Swapping residues in a minibinder against tail completion protein gp17

The target is tail completion protein gp17 from Prevotellamassilia timonensis, or possibly one domain of it. The site is a face of strands with loops at its edges, mixing aromatic side chains with charged ones, several of them acidic.

Target sequence: MDNDTPQSVISAGQAVYEVLSEALAHSVTKVFPVVTDEAVLPYVCYHREALEATPTKARHSADTAVVQVDIYAATYGQSVTLAEAVRQALDWRTITTSTGLVVRSCYLTDAKEDWQDDAYIQTLTFKLSC

Starting binder: NRKERAFLRRVKRHIRIGIKFAKKVIELANEEDEDLKEELESLIEELEELKEKIESIKDFKKYLSRLESIQSNINAVEDELIRRIAESQ

A model of the two together, with the target as the first chain:
């Protein structure tokens, strides 16, 4: 089977996962996609928020994704510290995944604070271009 | 208990976010891709039904494999629809 998959906005989730898993390995209980097997605070989730179709010279023009990173922490201070770590790990950079897929740019476009139940939440929105 | 309810609300929030994105993909999908849209709609319905069955951490752990399988299938259909949307523009 040939798994030389073309680069696309699909890779945005993998790129975010790999970067955050490495950057937050000692700071959170888990970094995972939408559904988790366990979520002891603090943890980080990410999900695709939007798809932007960008006209290009080729038929494969959907090369931009919007990914939201939700940070859940037991205290406000911890939530802010983790949000800064996420921003430093993802903001204004290129990313190459372990499979060789390339995100040409990633940058922060929005940040929101919230509180729900037993957790302080920081939601950071990133725009990724492949 | 309170911690259990908080955990389950967070899980259900994450499921709702995933469904919201899947519905956005359906909205943007090309008219000729009806079979894939129907498949995605069916997967969304299955995910919503399972979400409502989760009333405890024990339920969540029991259904986790099915949740992961449904989400994986949703991602695959979303990815193909997104690729086709890009091709049509």
């Amino acid at each position: 089977m040939d798994n030389d998959t073309p680069q696309s906005v699909i890779s945005a989730g993998q790129a975010v996962y790999e970067v955050l898993s490495e950057a937050l390995a000692h700071s959170v209980t888990k970094v995972f996609p939408v559904v988790t097997d366990e979520a002891v605070l603090p943890y980080v989730c990410y999900h695709r928020e939007a798809l932007e179709a960008t006209p290009t010279k080729a038929r494969h023009s959907a090369d931009t994704a919007v990914v939201q990173v939700d940070i859940y922490a037991a205290t406000y201070g911890q939530s802010v510290t983790l949000a800064e770590a996420v921003r430093q790990a993802l903001d204004w950079r290129t990313i190459t995944t372990s499979t060789g897929l390339v995100v040409r740019s990633c940058y922060l476009t929005d940040a929101k604070e919230d509180w729900q139940d037993d957790a302080y939440i920081q939601t950071l929105t990133f725009k990724l271009s492949c | 208990n309170r911690k259990e309810r908080a955990f389950l609300r967070r899980v259900k929030r994450h499921i709702r976010i995933g469904i919201k994105f899947a519905k956005k993909v359906i909205e943007l999908a090309n008219e000729e891709d009806e079979d894939l849209k129907e498949e995605l709609e069916s997967l969304i319905e299955e995910l919503e039904e399972l979400k409502e069955k989760i009333e405890s951490i024990k339920d969540f752990k029991k259904y986790l494999s099915r949740l992961e399988s449904i989400q994986s299938n949703i991602n695959a259909v979303e990815d193909e629809l997104i690729r086709r949307i890009a091709e049509s523009q």

The binder is an 89-residue helical protein. Its helix 1 runs across target Y43, Y72, H47 and A50, while helix 3 touches the target's V35–D37 loop and, farther along, its I10, R48 and L51. Every complex here is a model, and every binding outcome is a prediction drawn from those models. Each mutant is built on, and compared with, the working design, meaning the best one so far. All swaps are in the binder.

1. R10Y is not tried alone: the mutant is R10->Y + R13->A, and it is less likely to bind, by the model. In helix 1, R10 hydrogen-bonds to target Y43 and pairs with D118, while R13 pairs with target D70 and hydrogen-bonds to Y72. Neither replacement can form a salt bridge, which may matter, but the mutant has no reliable pose to inspect.

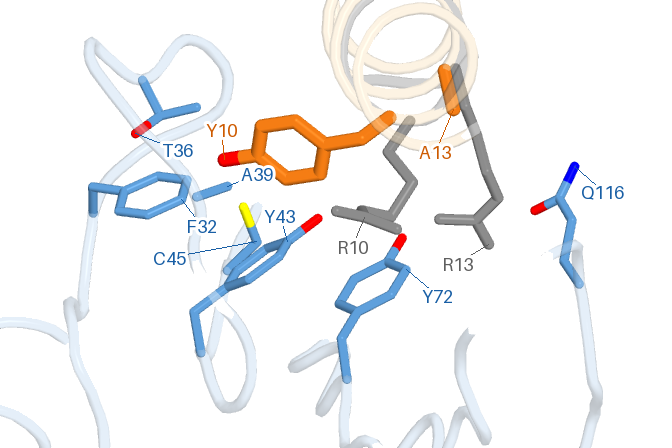
R10->Y + R13->A overlaid on the earlier pose near target Y43, C45 and Y72, with old side chains gray, new ones orange and target residues blue. Each close-up shows one of several predicted models, with close polar atoms joined by dashes; a bond that most other predictions lack is treated as absent in the text.

2. I17->K is expected to enhance affinity. The isoleucine in helix 1 only rests against target H47. Lysine keeps that contact and adds a hydrogen bond to target Q68 and a salt bridge to D70, so a long chain with a charged tip seems to suit this polar patch. K17 joins the working design.

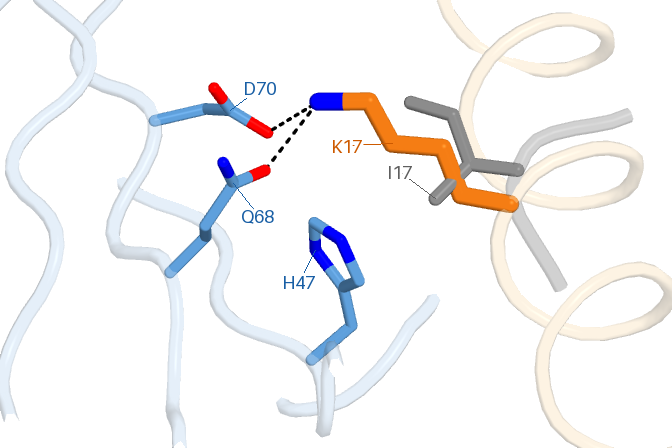
I17->K beside target H47, Q68 and D70.

3. R10->F + K37->I leaves predicted binding about the same. Phenylalanine gives up the arginine's polar bonds but lies against target Y43, C45, D70, Y72 and I121, perhaps an even trade. Position 37, in helix 2, has no lasting target contact with either residue. Neither swap is kept.

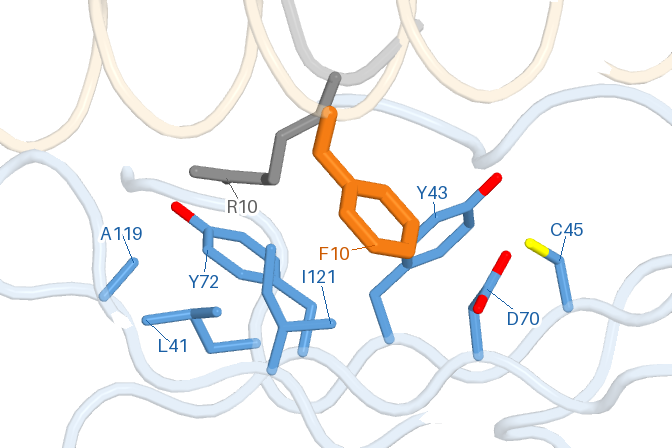
R10->F among target Y43, C45, D70, Y72 and I121.

4. F7->V + F21->L is computed to be strongly unfavorable. Both rings belong to helix 1, with F7 against target P33, V35 and A39, and F21 over the target's R48–L51 stretch. Smaller side chains probably cover these surfaces less well, though the model cannot place the mutant with confidence and either swap could be responsible.

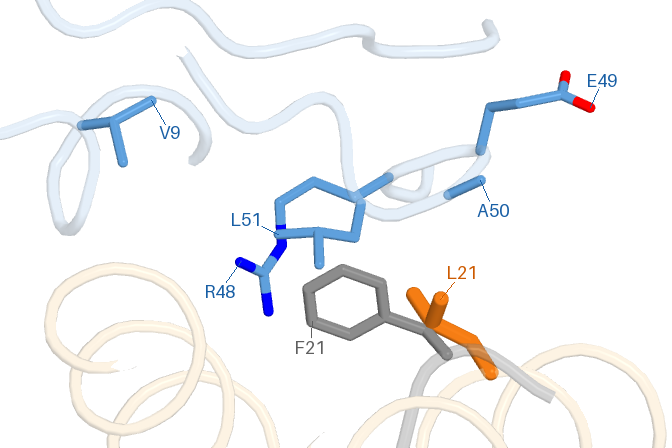
F21->L near target R48, E49, A50 and L51.

5. H14->G + I57->F + D79->Y is expected to be a much weaker binder. Glycine removes a side chain that meets target C45, D70 and Y72, and tends to destabilize helices. In helix 3, tyrosine replaces the aspartate paired with target R48, while I57 only grazes the target to begin with. No dependable pose emerges to separate these effects.

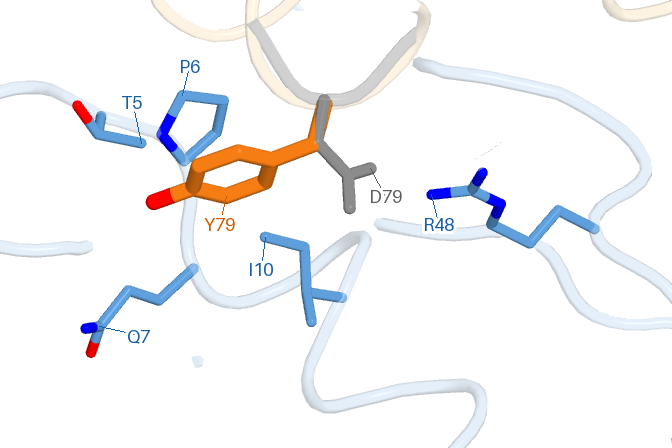
D79->Y overlaid on the earlier pose, near target P6, I10 and R48.

6. With K3->Q + R10->M, the design is more likely to bind, by the model. Position 3 only brushes the target before and after. Methionine stays against target Y43 and Y72 without the arginine's polar bonds, and binder R2 picks up the salt bridge to target D118. A flexible nonpolar chain plausibly suits the tyrosines, although Q3 may contribute too. Both swaps carry forward.

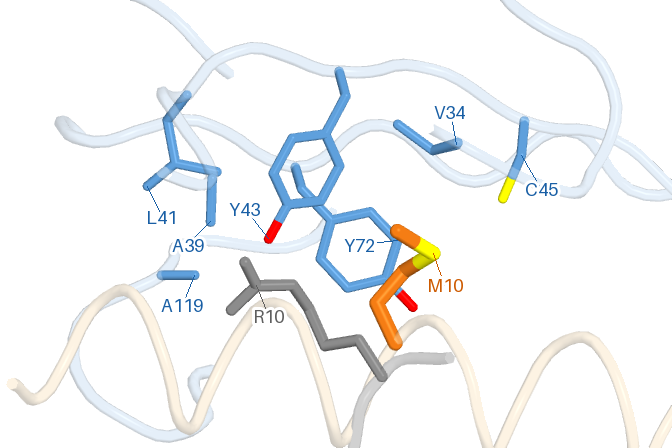
R10->M beside target Y43, C45 and Y72.

7. D79->F + I82->L is expected to reduce affinity sharply. In the working design, D79 touches target I10 and pairs with R48, and I82 sits against target L51. Phenylalanine cannot keep that charge pair, and leucine changes the shape of the neighboring contact. Both explanations are tentative, since the mutant's placement is uncertain.

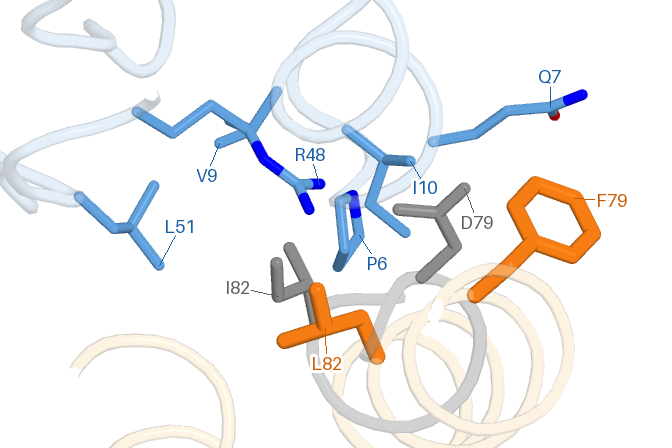
D79->F + I82->L near target V9, I10, R48 and L51.

8. R2->E + E87->A makes binding far less likely in the model, which finds no convincing pose. R2, at the start of helix 1, pairs with target D118, so glutamate would bring a negative charge toward an acidic loop. Repulsion is the natural suspect, given that E87 in the binder's tail hardly reaches target H60, but the swaps are not tested separately.

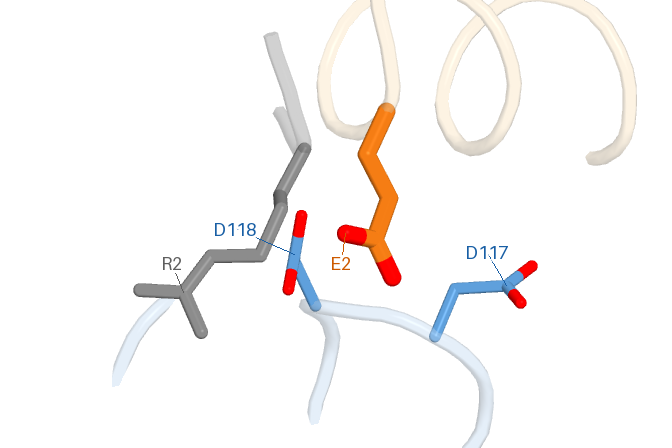
R2->E next to target D117 and D118.

9. A6->L + L64->K is expected to give a stronger binder. Alanine touches only target D117, whereas leucine reaches L41, Y72 and A119, apparently filling nonpolar space. In helix 3, position 64 moves from target V35 to T36. The whole pose shifts as well, and binder K17 gains a salt bridge to target E49, so credit is hard to divide. This becomes the working design.

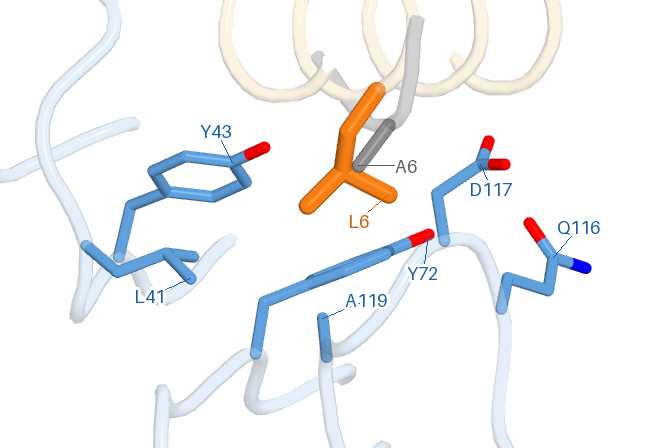
A6->L among target L41, Y72, D117 and A119.

10. For F7->W + F21->D, the computed effect is very unfavorable. F7 now nestles among target T36, E38, A39 and Y43, where tryptophan may be too bulky. Aspartate would replace the ring covering target R48, A50 and L51 with a short, charged group. The model offers no trustworthy pose to check either idea.

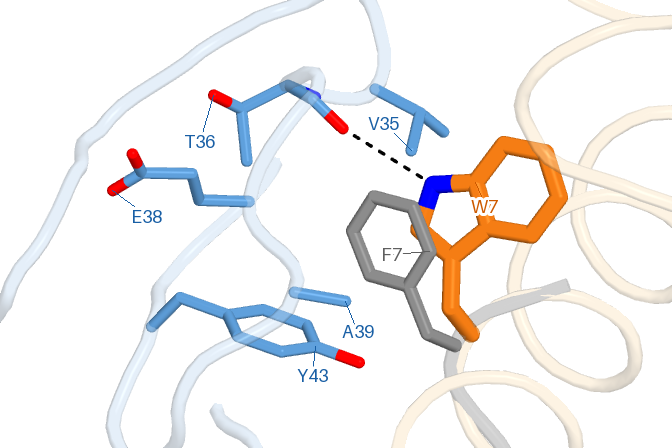
F7->W near target T36, E38, A39 and Y43.

11. R9->K + K24->Q is expected to enhance affinity. In helix 1, position 24 trades a hydrogen bond to the backbone of target E49 for one to the backbone of L51, and also settles against A50. That closer fit may explain the gain, since K9 here only skims target D117, with which R9 forms a salt bridge. Both swaps are kept.

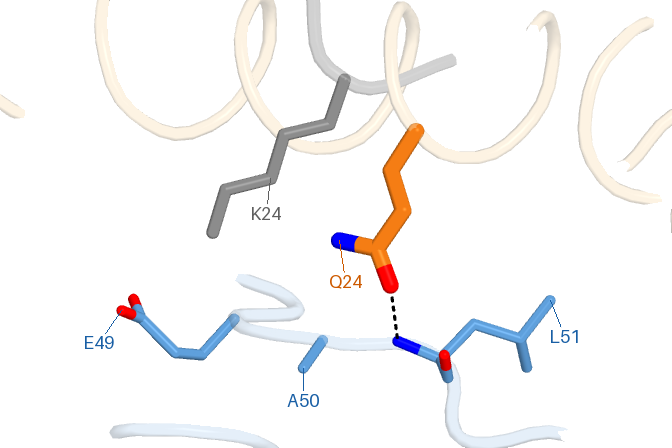
K24->Q along target E49, A50 and L51.

12. H14->L + I57->M + A86->K is expected to be a weaker binder. Each new residue makes firmer contact than the old: L14 with target C45 and H47, M57 with A39, and K86 with P6. However, the pose shifts, binder F21 leaves target A50 and L51, and binder L28 leaves L51 too. The new contacts may not make up for those losses.

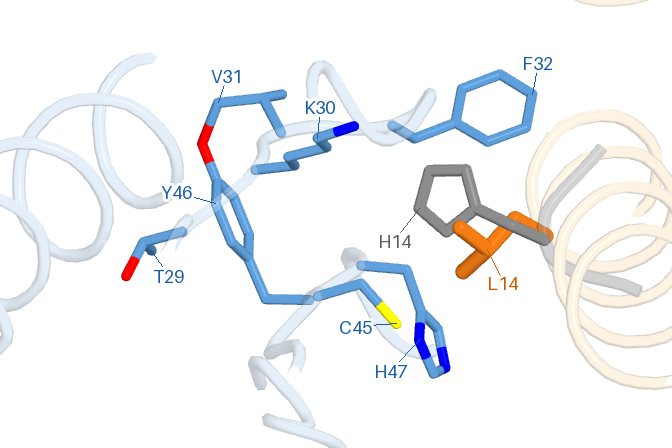
H14->L near target C45, Y46 and H47.

13. I70->L + Q71->F + I85->M is computed to be favorable. All three lie in helix 3, and none of the old residues holds a persistent target contact. Afterward, F71 just grazes target V35, M85 brushes R59, H60 and A62, and L70 still makes no steady contact. The contacts do not explain the gain, and a change within the binder's own fold is only a guess. All three enter the working design.

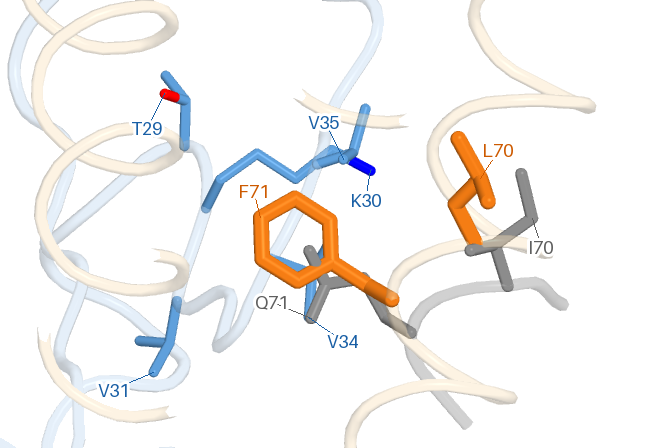
I70->L + Q71->F, shown with target V31, V34 and V35.

14. K17->Y + I82->Y + R84->Y is much less likely to bind, by the model, and cannot be positioned reliably. Tyrosine at 17 cannot keep the salt bridge to target E49, and at 82 it may crowd the spot isoleucine fills against target I10 and L51. R84 has only a glancing contact with target R59 to lose.

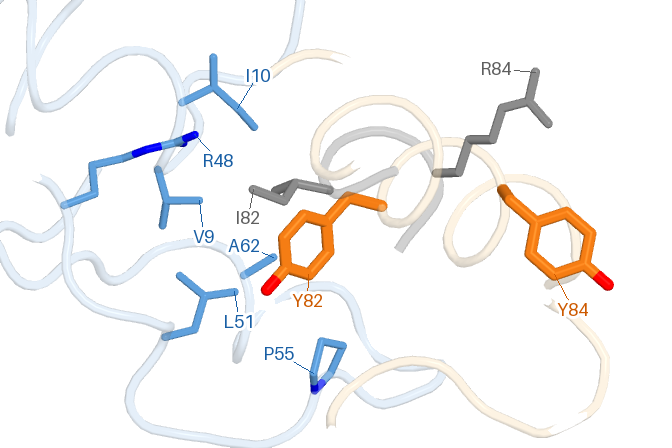
I82->Y + R84->Y near target I10, R48, L51 and A62.

15. F7->Y makes no real difference to predicted affinity. The ring still lies against target E38, A39 and Y43, and tyrosine adds hydrogen bonds to T36 and its backbone. Those bonds may only repay the cost of taking a hydroxyl out of water. The working design keeps F7.

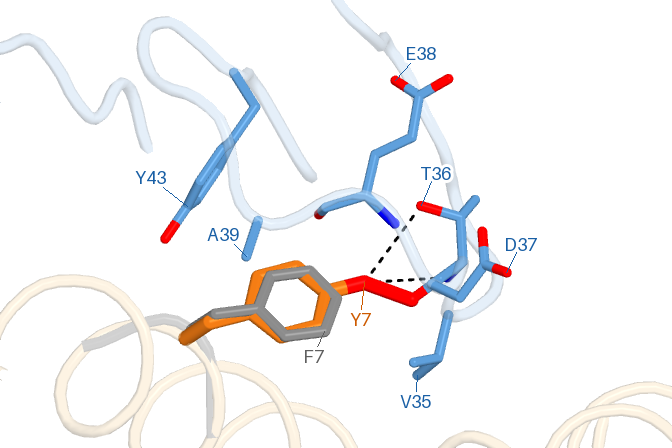
F7->Y beside target T36, E38, A39 and Y43.

16. R2->S + F21->Y is expected to reduce affinity greatly. Serine hydrogen-bonds to target D118 where arginine makes a salt bridge, and tyrosine keeps the phenylalanine's contacts while adding target E49. Binder L6 also loses target Q116. The missing charge pair may matter, but these modest changes do not readily account for so large a drop.

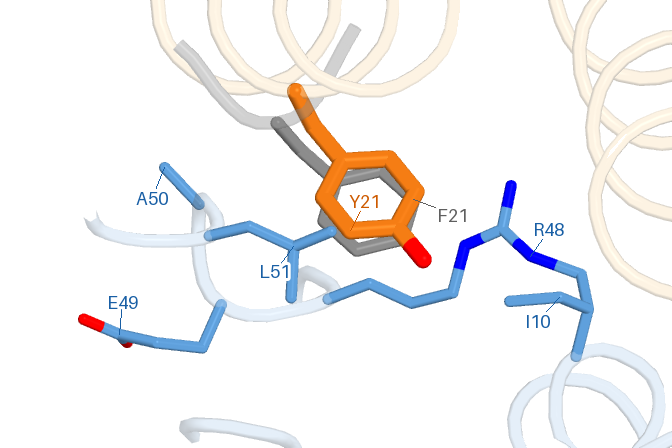
F21->Y over target R48, E49, A50 and L51.

17. F71->L + D79->E + I82->S is computed to be unfavorable. L71 loses the faint contact with target V35. E79 touches target V9 and, despite its charge, no longer pairs with R48, while S82 leaves target I10 and L51 for H60 and A62. The pose shifts and binder L6 loses target Y72, suggesting that changes in helix 3 can unsettle helix 1.

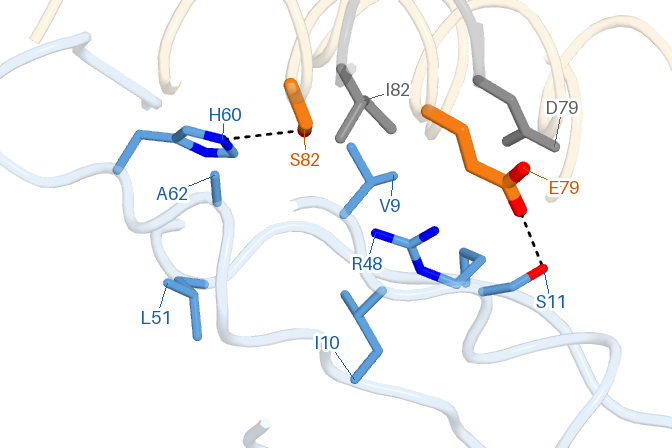
D79->E + I82->S near target V9, I10, R48, L51 and H60.

18. The model rates F7->Y + R13->V + Q89->V less likely to bind. Y7 again hydrogen-bonds to the backbone of target T36, and V89, at the binder's end, just reaches target R59. V13 loses the salt bridge to target D70, although binder K17 picks one up. Because the tyrosine is neutral on its own, losing R13 is the likeliest cause.

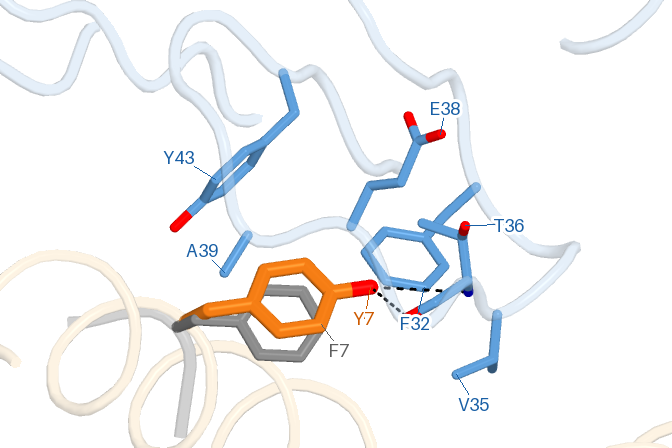
F7->Y among target F32, T36, A39 and Y43.

19. R13->V + R84->E is expected to be a far weaker binder. Neither new residue holds a target contact, so the arginine bridge to target D70 and the light touch on R59 both disappear. The pose shifts. As in mutant 18, binder K17 pairs with D70, but binder R5 loses target D117 and L6 loses Y72 and Q116. The repeat suggests that R13 helps seat helix 1, while the added negative charge of E84 may deepen the drop.

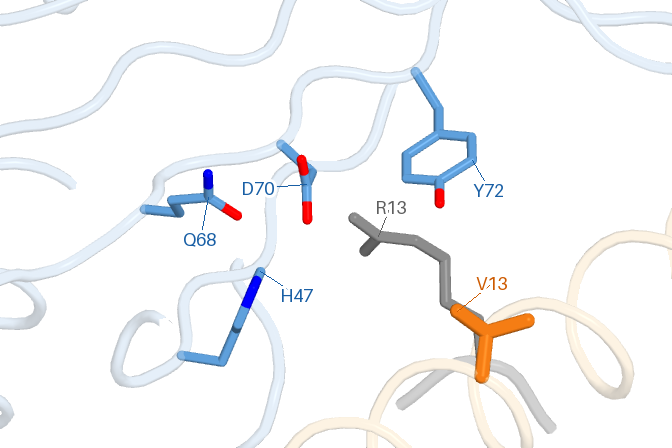
R13->V near target H47, Q68, D70 and Y72.

The best design overall is mutant 13, which carries K3->Q + A6->L + R9->K + R10->M + I17->K + K24->Q + L64->K + I70->L + Q71->F + I85->M. It is expected to be a much stronger binder than the start, and its interface is modeled with confidence.

Final sequence: NRQERLFLKMVKRHIRKGIKFAKQVIELANEEDEDLKEELESLIEELEELKEKIESIKDFKKYKSRLESLFSNINAVEDELIRRMAESQ

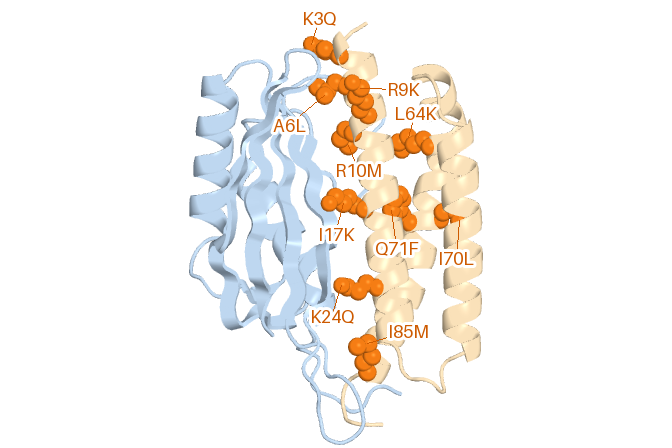
The final complex, with the target pale blue, the binder pale orange and side chains that differ from the start as orange spheres.

The predictions favor a helix 1 that puts positive charges opposite the target's acids. In the final model, binder R2 pairs with target D118, R5 and K9 with D117, R13 with D70, and K17 with E49. Only the lysine at 17 is shown to help by a single swap.

Among those charges, the models favor nonpolar side chains: leucine at binder position 6 against target L41 and Y72, and methionine at 10 against target Y43 and Y72. Position 7 takes phenylalanine or tyrosine about equally well. Farther along, binder F21, Q24 and L28 cover the target's R48–A53 stretch, with the glutamine bonding to its backbone.

In helix 3, binder F60, K64 and L67 lie along the target's V35–D37 loop. The preferred arrangement also keeps binder E78 and D79 paired with target R48, and I82 against target I10 and L51.

The predictions argue against removing the positive charge at binder position 2, 13 or 17, putting valine or tryptophan at 7, or replacing H14, F21, D79 or I82. Every such change comes with other swaps, so these cautions are inferences. Extra contacts alone are also a poor guide, especially when the pose shifts and established ones are lost.